Engineer: An arginine heads a run of hydrophobic loop residues at this site. The target is an RNA polymerase sigma factor 70 region 4 type 2 domain-containing protein from Sordariomycetes, possibly just one domain of it.

The target sequence: MPHYDIATRAQALTLKLILQLSNAEIEELTGLSSRTVNSIATKALERGFDPNARPVLILDKHVCDAPRTGRPSKRKVNQDADAAQP

The starting 94-residue minibinder: MLAERYKKLIKKKIGAALLALAFDLQFLNKGSENSKIFENQDKIIRIAKEEKKGKKISKKEIEEIRKIFRSYLSKDQKKELDELFDFLKEKALQ

Here is the predicted structure of the unmutated complex.
């Protein structure tokens, strides 16, 4: 069951991108699959994560699956029906 | 968050485990602590990279990192951390 909180994803970035461990080592150490580790690393890099920065900063944008404009909340889509909210 | 996955990580790659834990603590306490963990980040990164290259982490290095982490932990977290670090010191001597 892959519910990966932010701390777990930050762990993956540390091991994969800062220390450059193999995916097999990371999976043995953390339980994260190679697919998950690669996805987390790729997304973080695309979102501006710099493993060579000093200090290294892992920001929420690097590890969150934050909604983008392509996935608005139901509230935006159902604005007409949303009057039930107090 | 000092769950058994950190014990497993620590048994095999002590420096890697400590660096990963440092970032987890930075996330969990980023609003409450003004980056004191960031001030020591370079030391922890260096230790972990040297361990990857084959250098064993020393007992002294483990104690330095323990002191860094304790400054950001609650009483219960400190107790769990100290148990893990006592285990690490035995591992590092082997």
């Amino acid at each position: 069951m892959p519910h990966y909180d932010i701390a777990t994803r930050a762990q993956a970035l540390t091991l994969k991108l800062i220390l450059q461990l193999s995916n097999a080592e990371i999976e043995e150490l953390t339980g994260l699959s190679s697919r998950t580790v690669n996805s987390i690393a790729t997304k973080a890099l695309e979102r501006g994560f710099d493993p060579n920065a000093r200090p290294v900063l892992i920001l929420d944008k690097h590890v969150c699956d934050a909604p983008r404009t392509g996935r608005p909340s139901k509230r935006k889509v159902n604005q007409d029906a949303d009057a039930a909210q107090p | 968050m000092l769950a058994e996955r950190y014990k497993k990580l620590i048994k095999k790659k002590i420096g890697a485990a400590l660096l990963a834990l440092a970032f987890d603590l930075q996330f969990l306490n980023k609003g409450s602590e003004n980056s004191k963990i960031f001030e020591n980040q370079d030391k922890i990164i260096r230790i972990a990279k040297e361990e990857k290259k084959g250098k064993k982490i020393s007992k002294k290095e483990i104690e330095e990192i323990r002191k860094i982490f304790r400054s950001y932990l609650s009483k219960d977290q400190k107790k769990e951390l100290d148990e893990l670090f006592d285990f690490l010191k035995e591992k590092a001597l082997q």

Analyst: Every structure and outcome here is computed, not measured in an assay. Substitutions are always in the binder, and each variant is built on and compared with the running best, initially this design.

Engineer: Is p.Leu9Ala with p.Gln41Glu and p.Ile57Val worth pursuing?

Analyst: No, it is predicted to bind worse, with no reliable pose. Ala9 may fall short of target Leu29, while Glu41 brings charge where glutamine hydrogen-bonds to the backbone of target Val56. Binder Ile57 has no steady contact to lose.

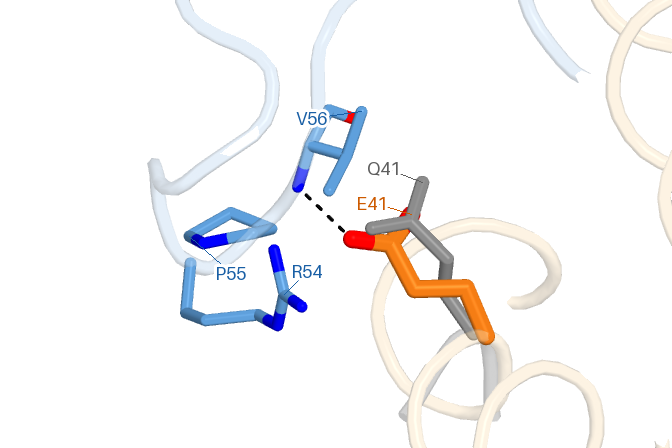
p.Gln41Glu near target Arg54, Pro55 and Val56, with the old side chain gray, the new orange and target residues blue. The close-ups each come from a single predicted structure, whose polar contacts are dashed; the discussion ignores those that don't recur across predictions.

Engineer: Do p.Ala20His, p.Phe38Leu and p.Ile45Asp disrupt association?

Analyst: Yes, predicted association is severely disrupted, leaving the pose uncertain. The original residues touch target Gln11, Leu57 and Ile18, respectively. A carboxylate against hydrophobic Ile18 is one plausible cost.

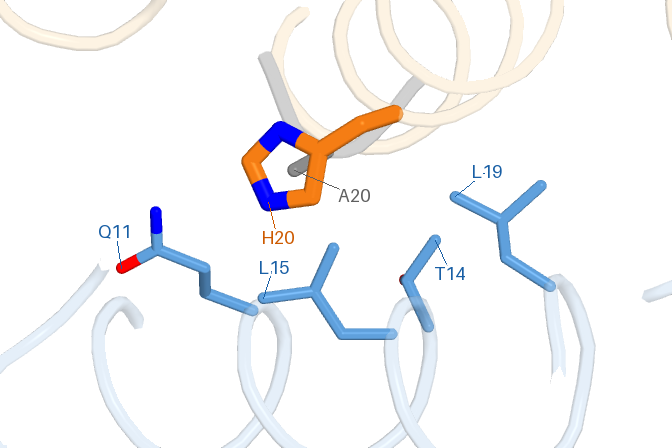
p.Ala20His near target Gln11, Thr14 and Leu15.

Engineer: How do p.Gln41Val and p.Ala48Leu affect the bound state?

Analyst: It is predicted to be destabilised, with no dependable placement. Both sit in binder helix 3. Valine's side chain cannot hydrogen-bond to target Val56, and leucine may crowd target Leu19.

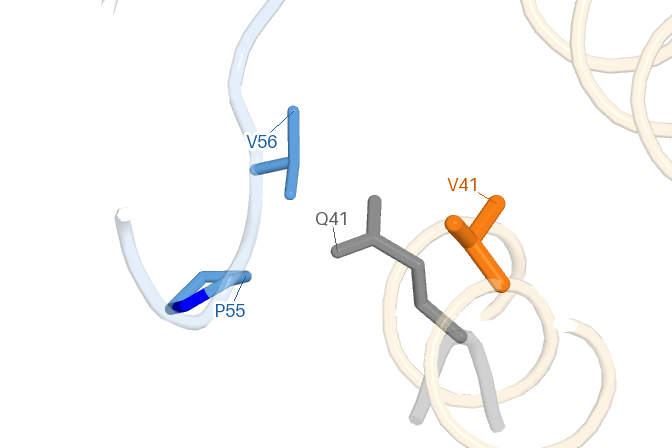
p.Gln41Val, laid onto the earlier pose, near target Pro55 and Val56.

Engineer: Would p.Phe23His, p.Lys49Phe and p.Lys52Leu tighten or loosen the grip?

Analyst: Loosen it greatly, in a prediction that yields no trustworthy pose. Phe23, in binder helix 2, nestles among target Thr14, Ile18, Val56 and Ile58, a largely nonpolar patch that may suit polar histidine poorly.

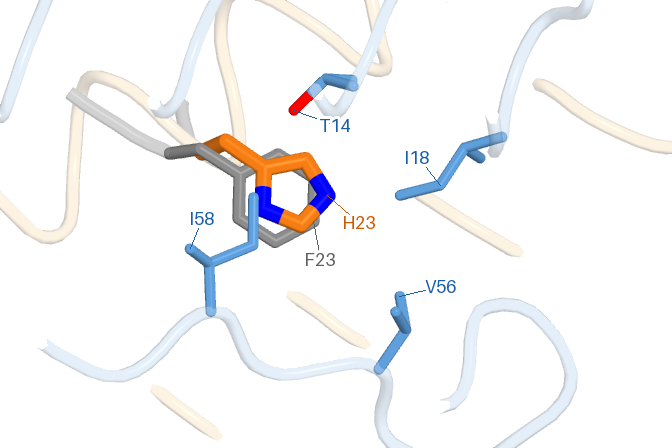
p.Phe23His near target Thr14, Ile18, Val56 and Ile58.

Engineer: Would you expect p.Ala20Val with p.Lys49Phe and p.Lys52Leu to destabilise the complex?

Analyst: No, predicted stability stays about the same. Val20 reaches target Thr14 and Leu15. Replacing the lysines removes a like charge near target Arg54 and trades backbone hydrogen bonds for packing on target Leu19. This implicates p.Phe23His in the previous loss, although Val20 could be compensating here.

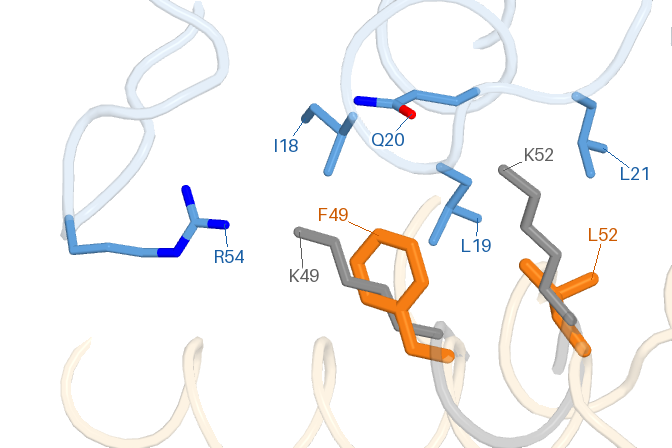
p.Lys52Leu and p.Lys49Phe near target Leu19, Gln20, Leu21 and Arg54.

Engineer: Is p.Leu19Ser with p.Asp24Tyr and p.Gln41Val worth pursuing?

Analyst: No, predicted binding is worse and the pose unresolved. Serine probably sacrifices packing against target Thr14 and Leu19, and tyrosine adds bulk beside target Ala7. Val41 again accompanies a loss without being isolated.

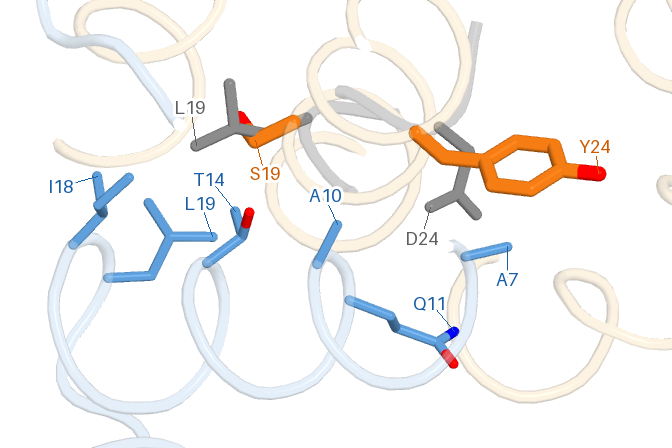
p.Leu19Ser and p.Asp24Tyr near target Ala7, Thr14 and Leu19.

Engineer: Do p.Leu9Glu, p.Lys12Tyr and p.Phe38Ile disrupt association?

Analyst: No, modelled association is essentially unaffected. In binder helix 1, Glu9 and Tyr12 still cover target Leu29. Glu9 adds a hydrogen bond to target Gln11, while Tyr12 replaces the salt bridge to target Glu28 with a hydrogen bond. Position 38 shifts from target Leu57 to Pro55.

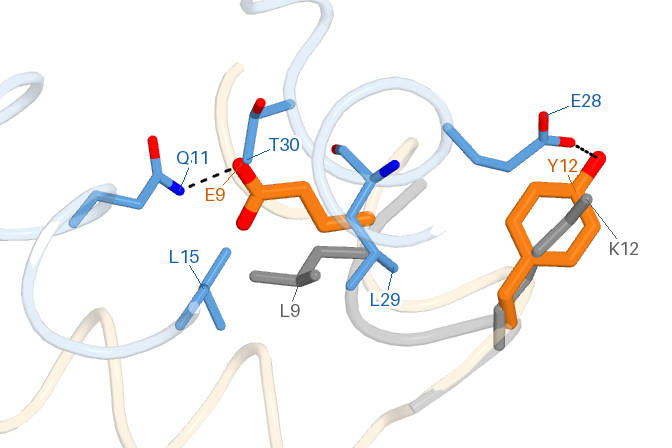
p.Lys12Tyr and p.Leu9Glu near target Gln11, Glu28 and Leu29.

Engineer: What do p.Lys11Gly, p.Gln41Asn and p.Ile45Val do to the bound state?

Analyst: It is predicted to be roughly unaltered. Val45 retains target Ile18, the shorter Asn41 only grazes target Val56, and position 11 stays off the interface. Binder Asp42 loses its salt bridge to target Arg54, perhaps offset by new packing elsewhere.

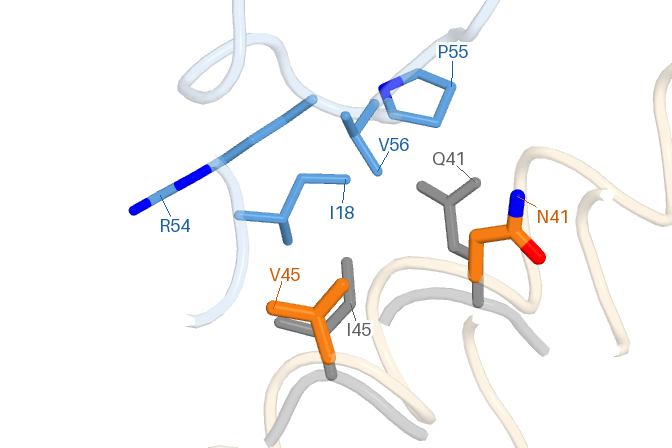
p.Ile45Val and p.Gln41Asn near target Ile18, Arg54 and Val56.

Engineer: Would p.Leu9Met, p.Phe23Met and p.Asp24Glu tighten or loosen the grip?

Analyst: Tighten it, by prediction, so this becomes the running best. Met9 keeps target Leu29, Met23 the same nonpolar patch, and Glu24 target Ala7. Flexible side chains might fit better, but these unchanged contacts don't explain the gain.

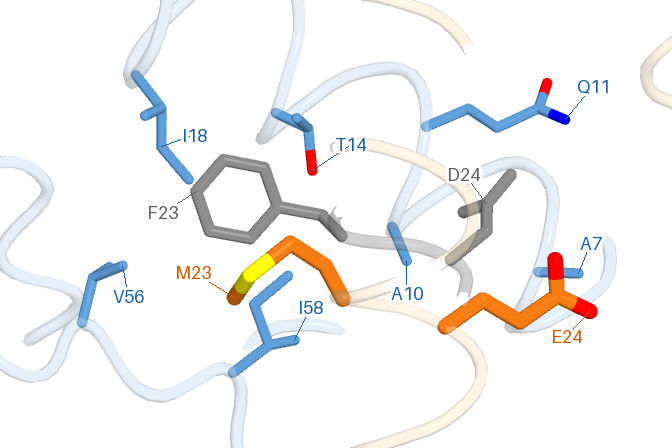
p.Phe23Met and p.Asp24Glu near target Ala7, Thr14, Ile18 and Ile58.

Engineer: Would p.Met9Tyr, p.Glu24Val and p.Lys30Ser destabilise the complex?

Analyst: No, expected stability is similar. Tyr9 and Val24 preserve packing on target Leu29 and Ala7, suggesting some latitude in shape. Binder loop position 30 has no persistent contact in either design.

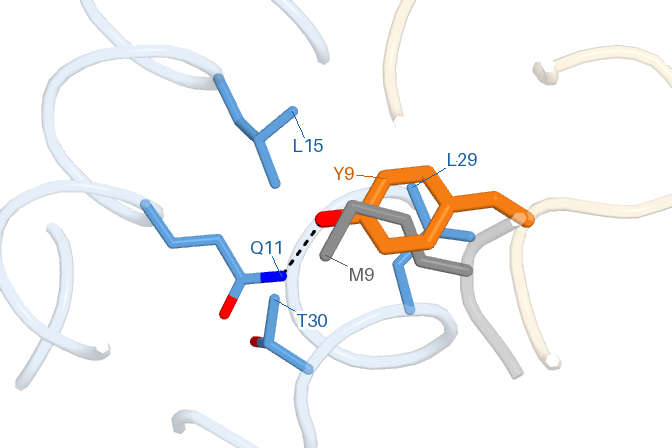
p.Met9Tyr near target Gln11, Leu15 and Leu29.

Engineer: Is p.Lys12Tyr with p.Phe38Trp worth pursuing?

Analyst: Not for predicted binding, which hardly changes. The broader Trp38 spans target Leu57 as well as Pro55, while Tyr12 gives up the salt bridge to target Glu28. These effects may cancel.

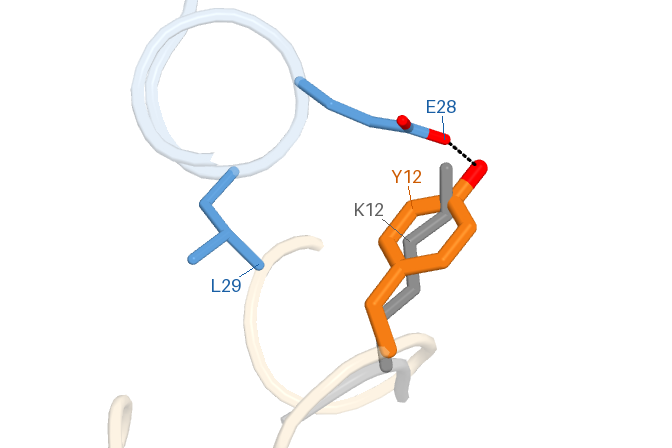
p.Lys12Tyr near target Glu28 and Leu29.

Engineer: Do p.Tyr6Leu, p.Gln41Tyr and p.Ile45Met disrupt association?

Analyst: Yes, the predicted disruption is large, and no credible pose emerges. Binder Tyr6 ordinarily rests on target Gln11, and Ile45 on target Ile18 and Arg54. Reshaping both may spoil the fit, as may a bulky ring at binder position 41.

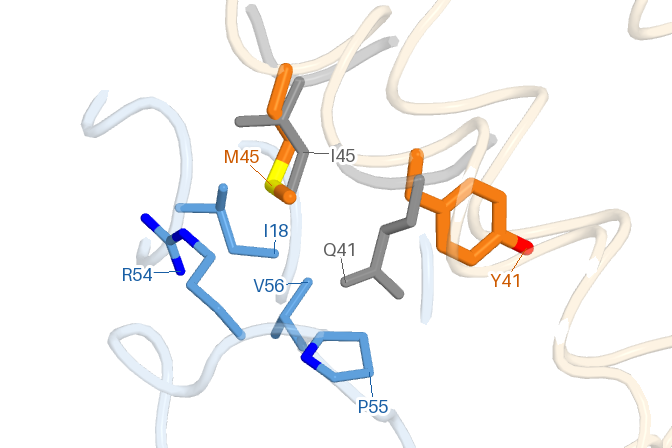
p.Ile45Met and p.Gln41Tyr near target Ile18, Arg54 and Val56.

Engineer: How would you characterise the bound state with p.Ala20Arg, p.Lys30Asn and p.Phe38Asp?

Analyst: Destabilised, as modelled. Arg20 leaves target Thr14 for Gln11 and a hydrogen bond to Ala7's backbone, while binder Tyr6 loses target Gln11, possibly displaced. Asp38 sets charge against nonpolar target Pro55, and Asn30 merely brushes target Asp60.

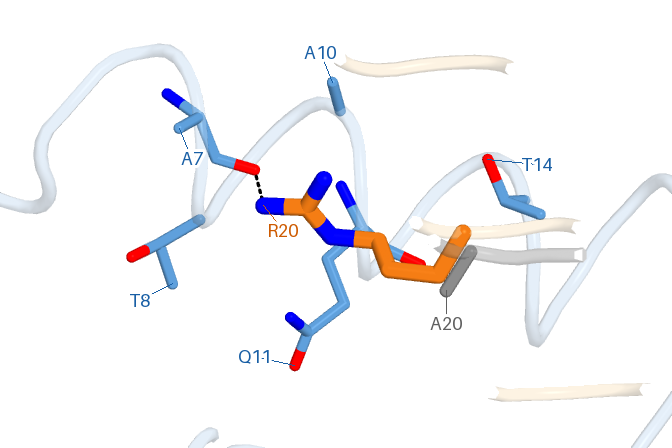
p.Ala20Arg near target Ala7, Gln11 and Thr14.

Engineer: Would p.Met9His, p.Ser32Arg and p.Ala48Ser tighten or loosen the grip?

Analyst: They are predicted to loosen it. His9 and Ser48 still meet target Leu29 and Leu19, though perhaps with poorer hydrophobic contact. Position 32 stays clear of the target, and binder Arg5 loses a salt bridge to target Asp5.

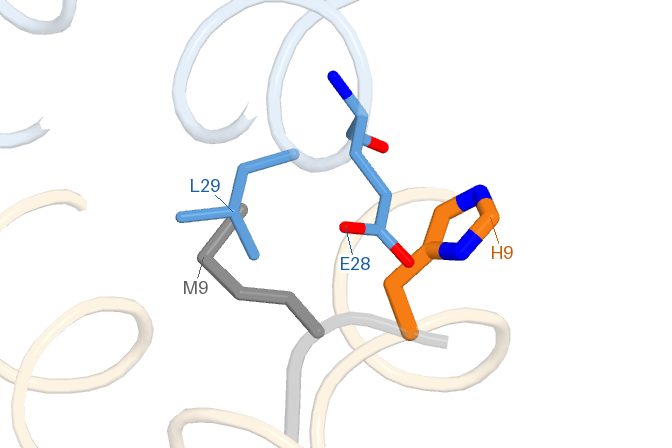
p.Met9His near target Glu28 and Leu29, with the old binder laid onto the new pose.

Engineer: Would you expect p.Tyr6Ser and p.Leu19Met to destabilise the complex?

Analyst: Yes, computed stability falls, despite new contacts elsewhere. Small Ser6 no longer reaches target Gln11, whereas Met19 keeps target Thr14 and Leu19. Losing the ring may be the cost, but neither substitution is isolated.

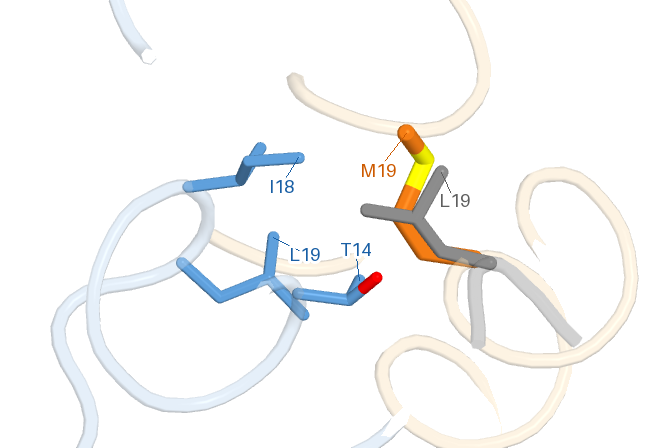
p.Leu19Met near target Thr14, Ile18 and Leu19.

Engineer: Is p.Ala20Asn with p.Gln41Trp and p.Ile45Glu worth pursuing?

Analyst: No, predicted binding is weaker. Trp41 loses the hydrogen bond to target Val56 and leans on target Ile18, which also meets charged Glu45. Asn20 moves off target Thr14, and binder Met23 loses both Thr14 and Ile18, suggesting disturbed central packing.

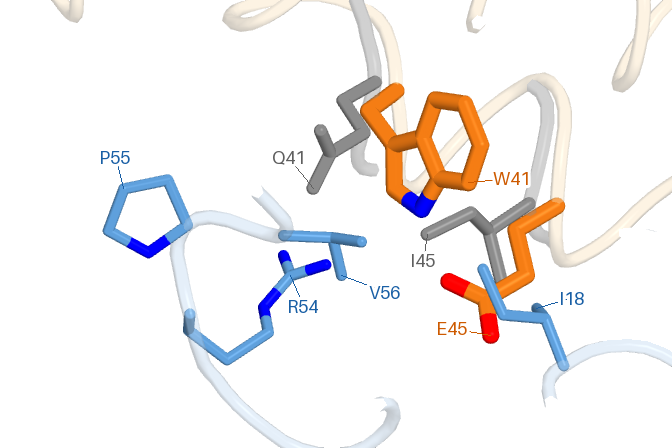
p.Gln41Trp and p.Ile45Glu near target Ile18, Arg54 and Val56.

Engineer: Do p.Arg5Val, p.Glu24Gln and p.Ile45Arg disrupt association?

Analyst: Yes, predicted association suffers badly, with no settled pose. Val5 cannot form the salt bridge to target Asp5, and Gln24 removes charge beside target Ala7. Arg45 may both repel target Arg54 and suit target Ile18 poorly.

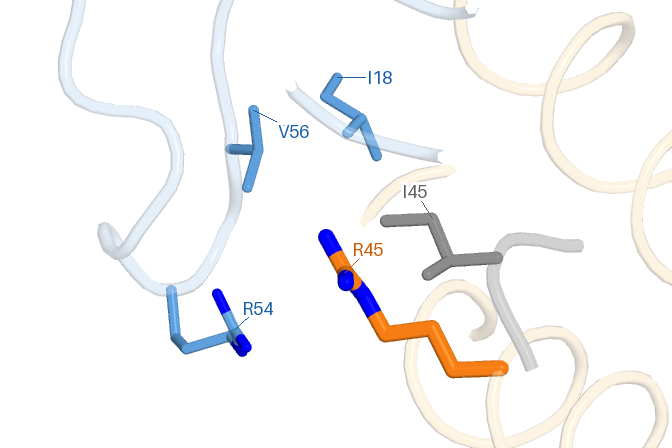
p.Ile45Arg near target Ile18, Arg54 and Val56.

Engineer: How do p.Ala3Phe and p.Phe27Leu affect the bound state?

Analyst: It is predicted to be stabilised, and both enter the running best. Leu27, in binder helix 2, keeps target Ile6, Ile58, Leu59 and Asp60 but drops Val63. Leucine may fit this mostly hydrophobic spot more easily, though Phe3 could contribute without any steady contact.

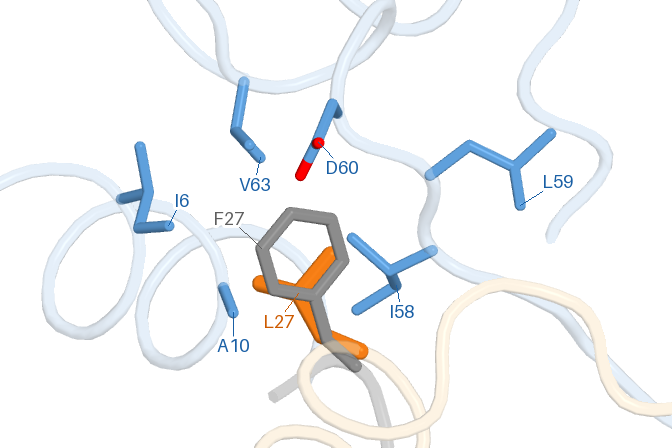
p.Phe27Leu near target Ile6, Ile58, Leu59 and Val63.

Engineer: Would p.Met1Ser, p.Phe38Tyr and p.Lys53Leu tighten or loosen the grip?

Analyst: Tighten it, as modelled, making this the running best. Tyr38 covers target Pro55 and Leu57 as phenylalanine does, binder positions 1 and 53 have no lasting contact, and binder Ala20 loses target Gln11. The contacts leave this gain unexplained.

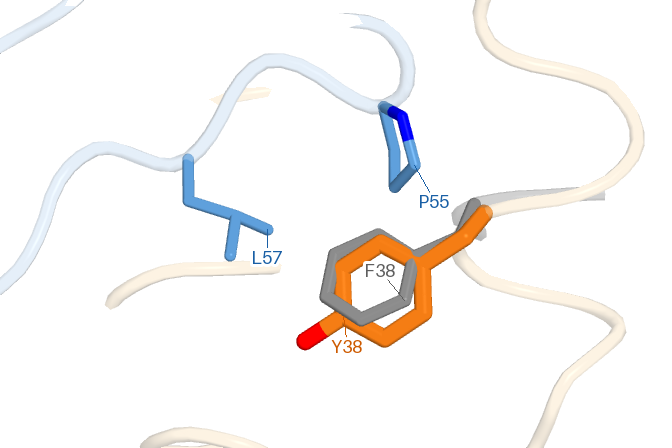
p.Phe38Tyr near target Pro55 and Leu57.

Engineer: Which design is best overall?

Analyst: That last one, predicted to bind far better than the start, with a confidently modelled interface. It carries p.Met1Ser, p.Ala3Phe, p.Leu9Met, p.Phe23Met, p.Asp24Glu, p.Phe27Leu, p.Phe38Tyr and p.Lys53Leu.

Its sequence: SLFERYKKMIKKKIGAALLALAMELQLLNKGSENSKIYENQDKIIRIAKEEKLGKKISKKEIEEIRKIFRSYLSKDQKKELDELFDFLKEKALQ

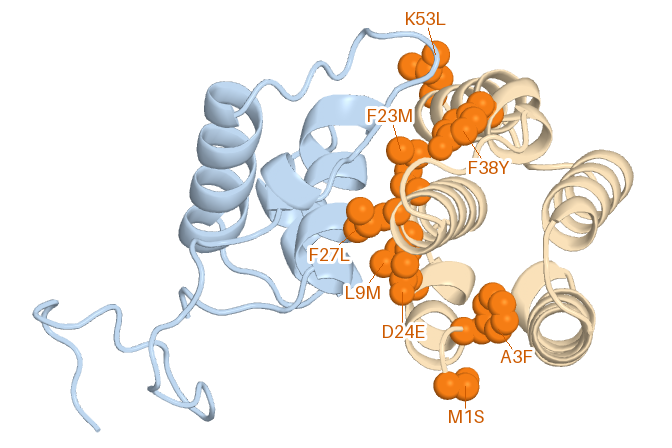
The final complex, with the target pale blue, the binder pale orange and side chains that differ from the start as orange spheres.

Engineer: What does this target want from a binder?

Analyst: The predictions favour a hydrophobic centre: binder Leu19 and Met23 around target Thr14, Leu27 against target Ile6, Ile58 and Leu59, and isoleucine or valine at 45 against target Ile18. Along the target loop, they favour binder Tyr38 over Pro55 and Leu57, and binder Gln41 hydrogen-bonding to Val56's backbone. Binder Met9 and small Ala48 cover target leucines, while Arg5, Lys12, Lys30 and Asp42 pair with opposite target charges.

Because substitutions come in groups, the cautions are inferences. The predictions favour avoiding charge at binder position 45, histidine at 23, valine or aromatics at 41, and larger polar residues at 20.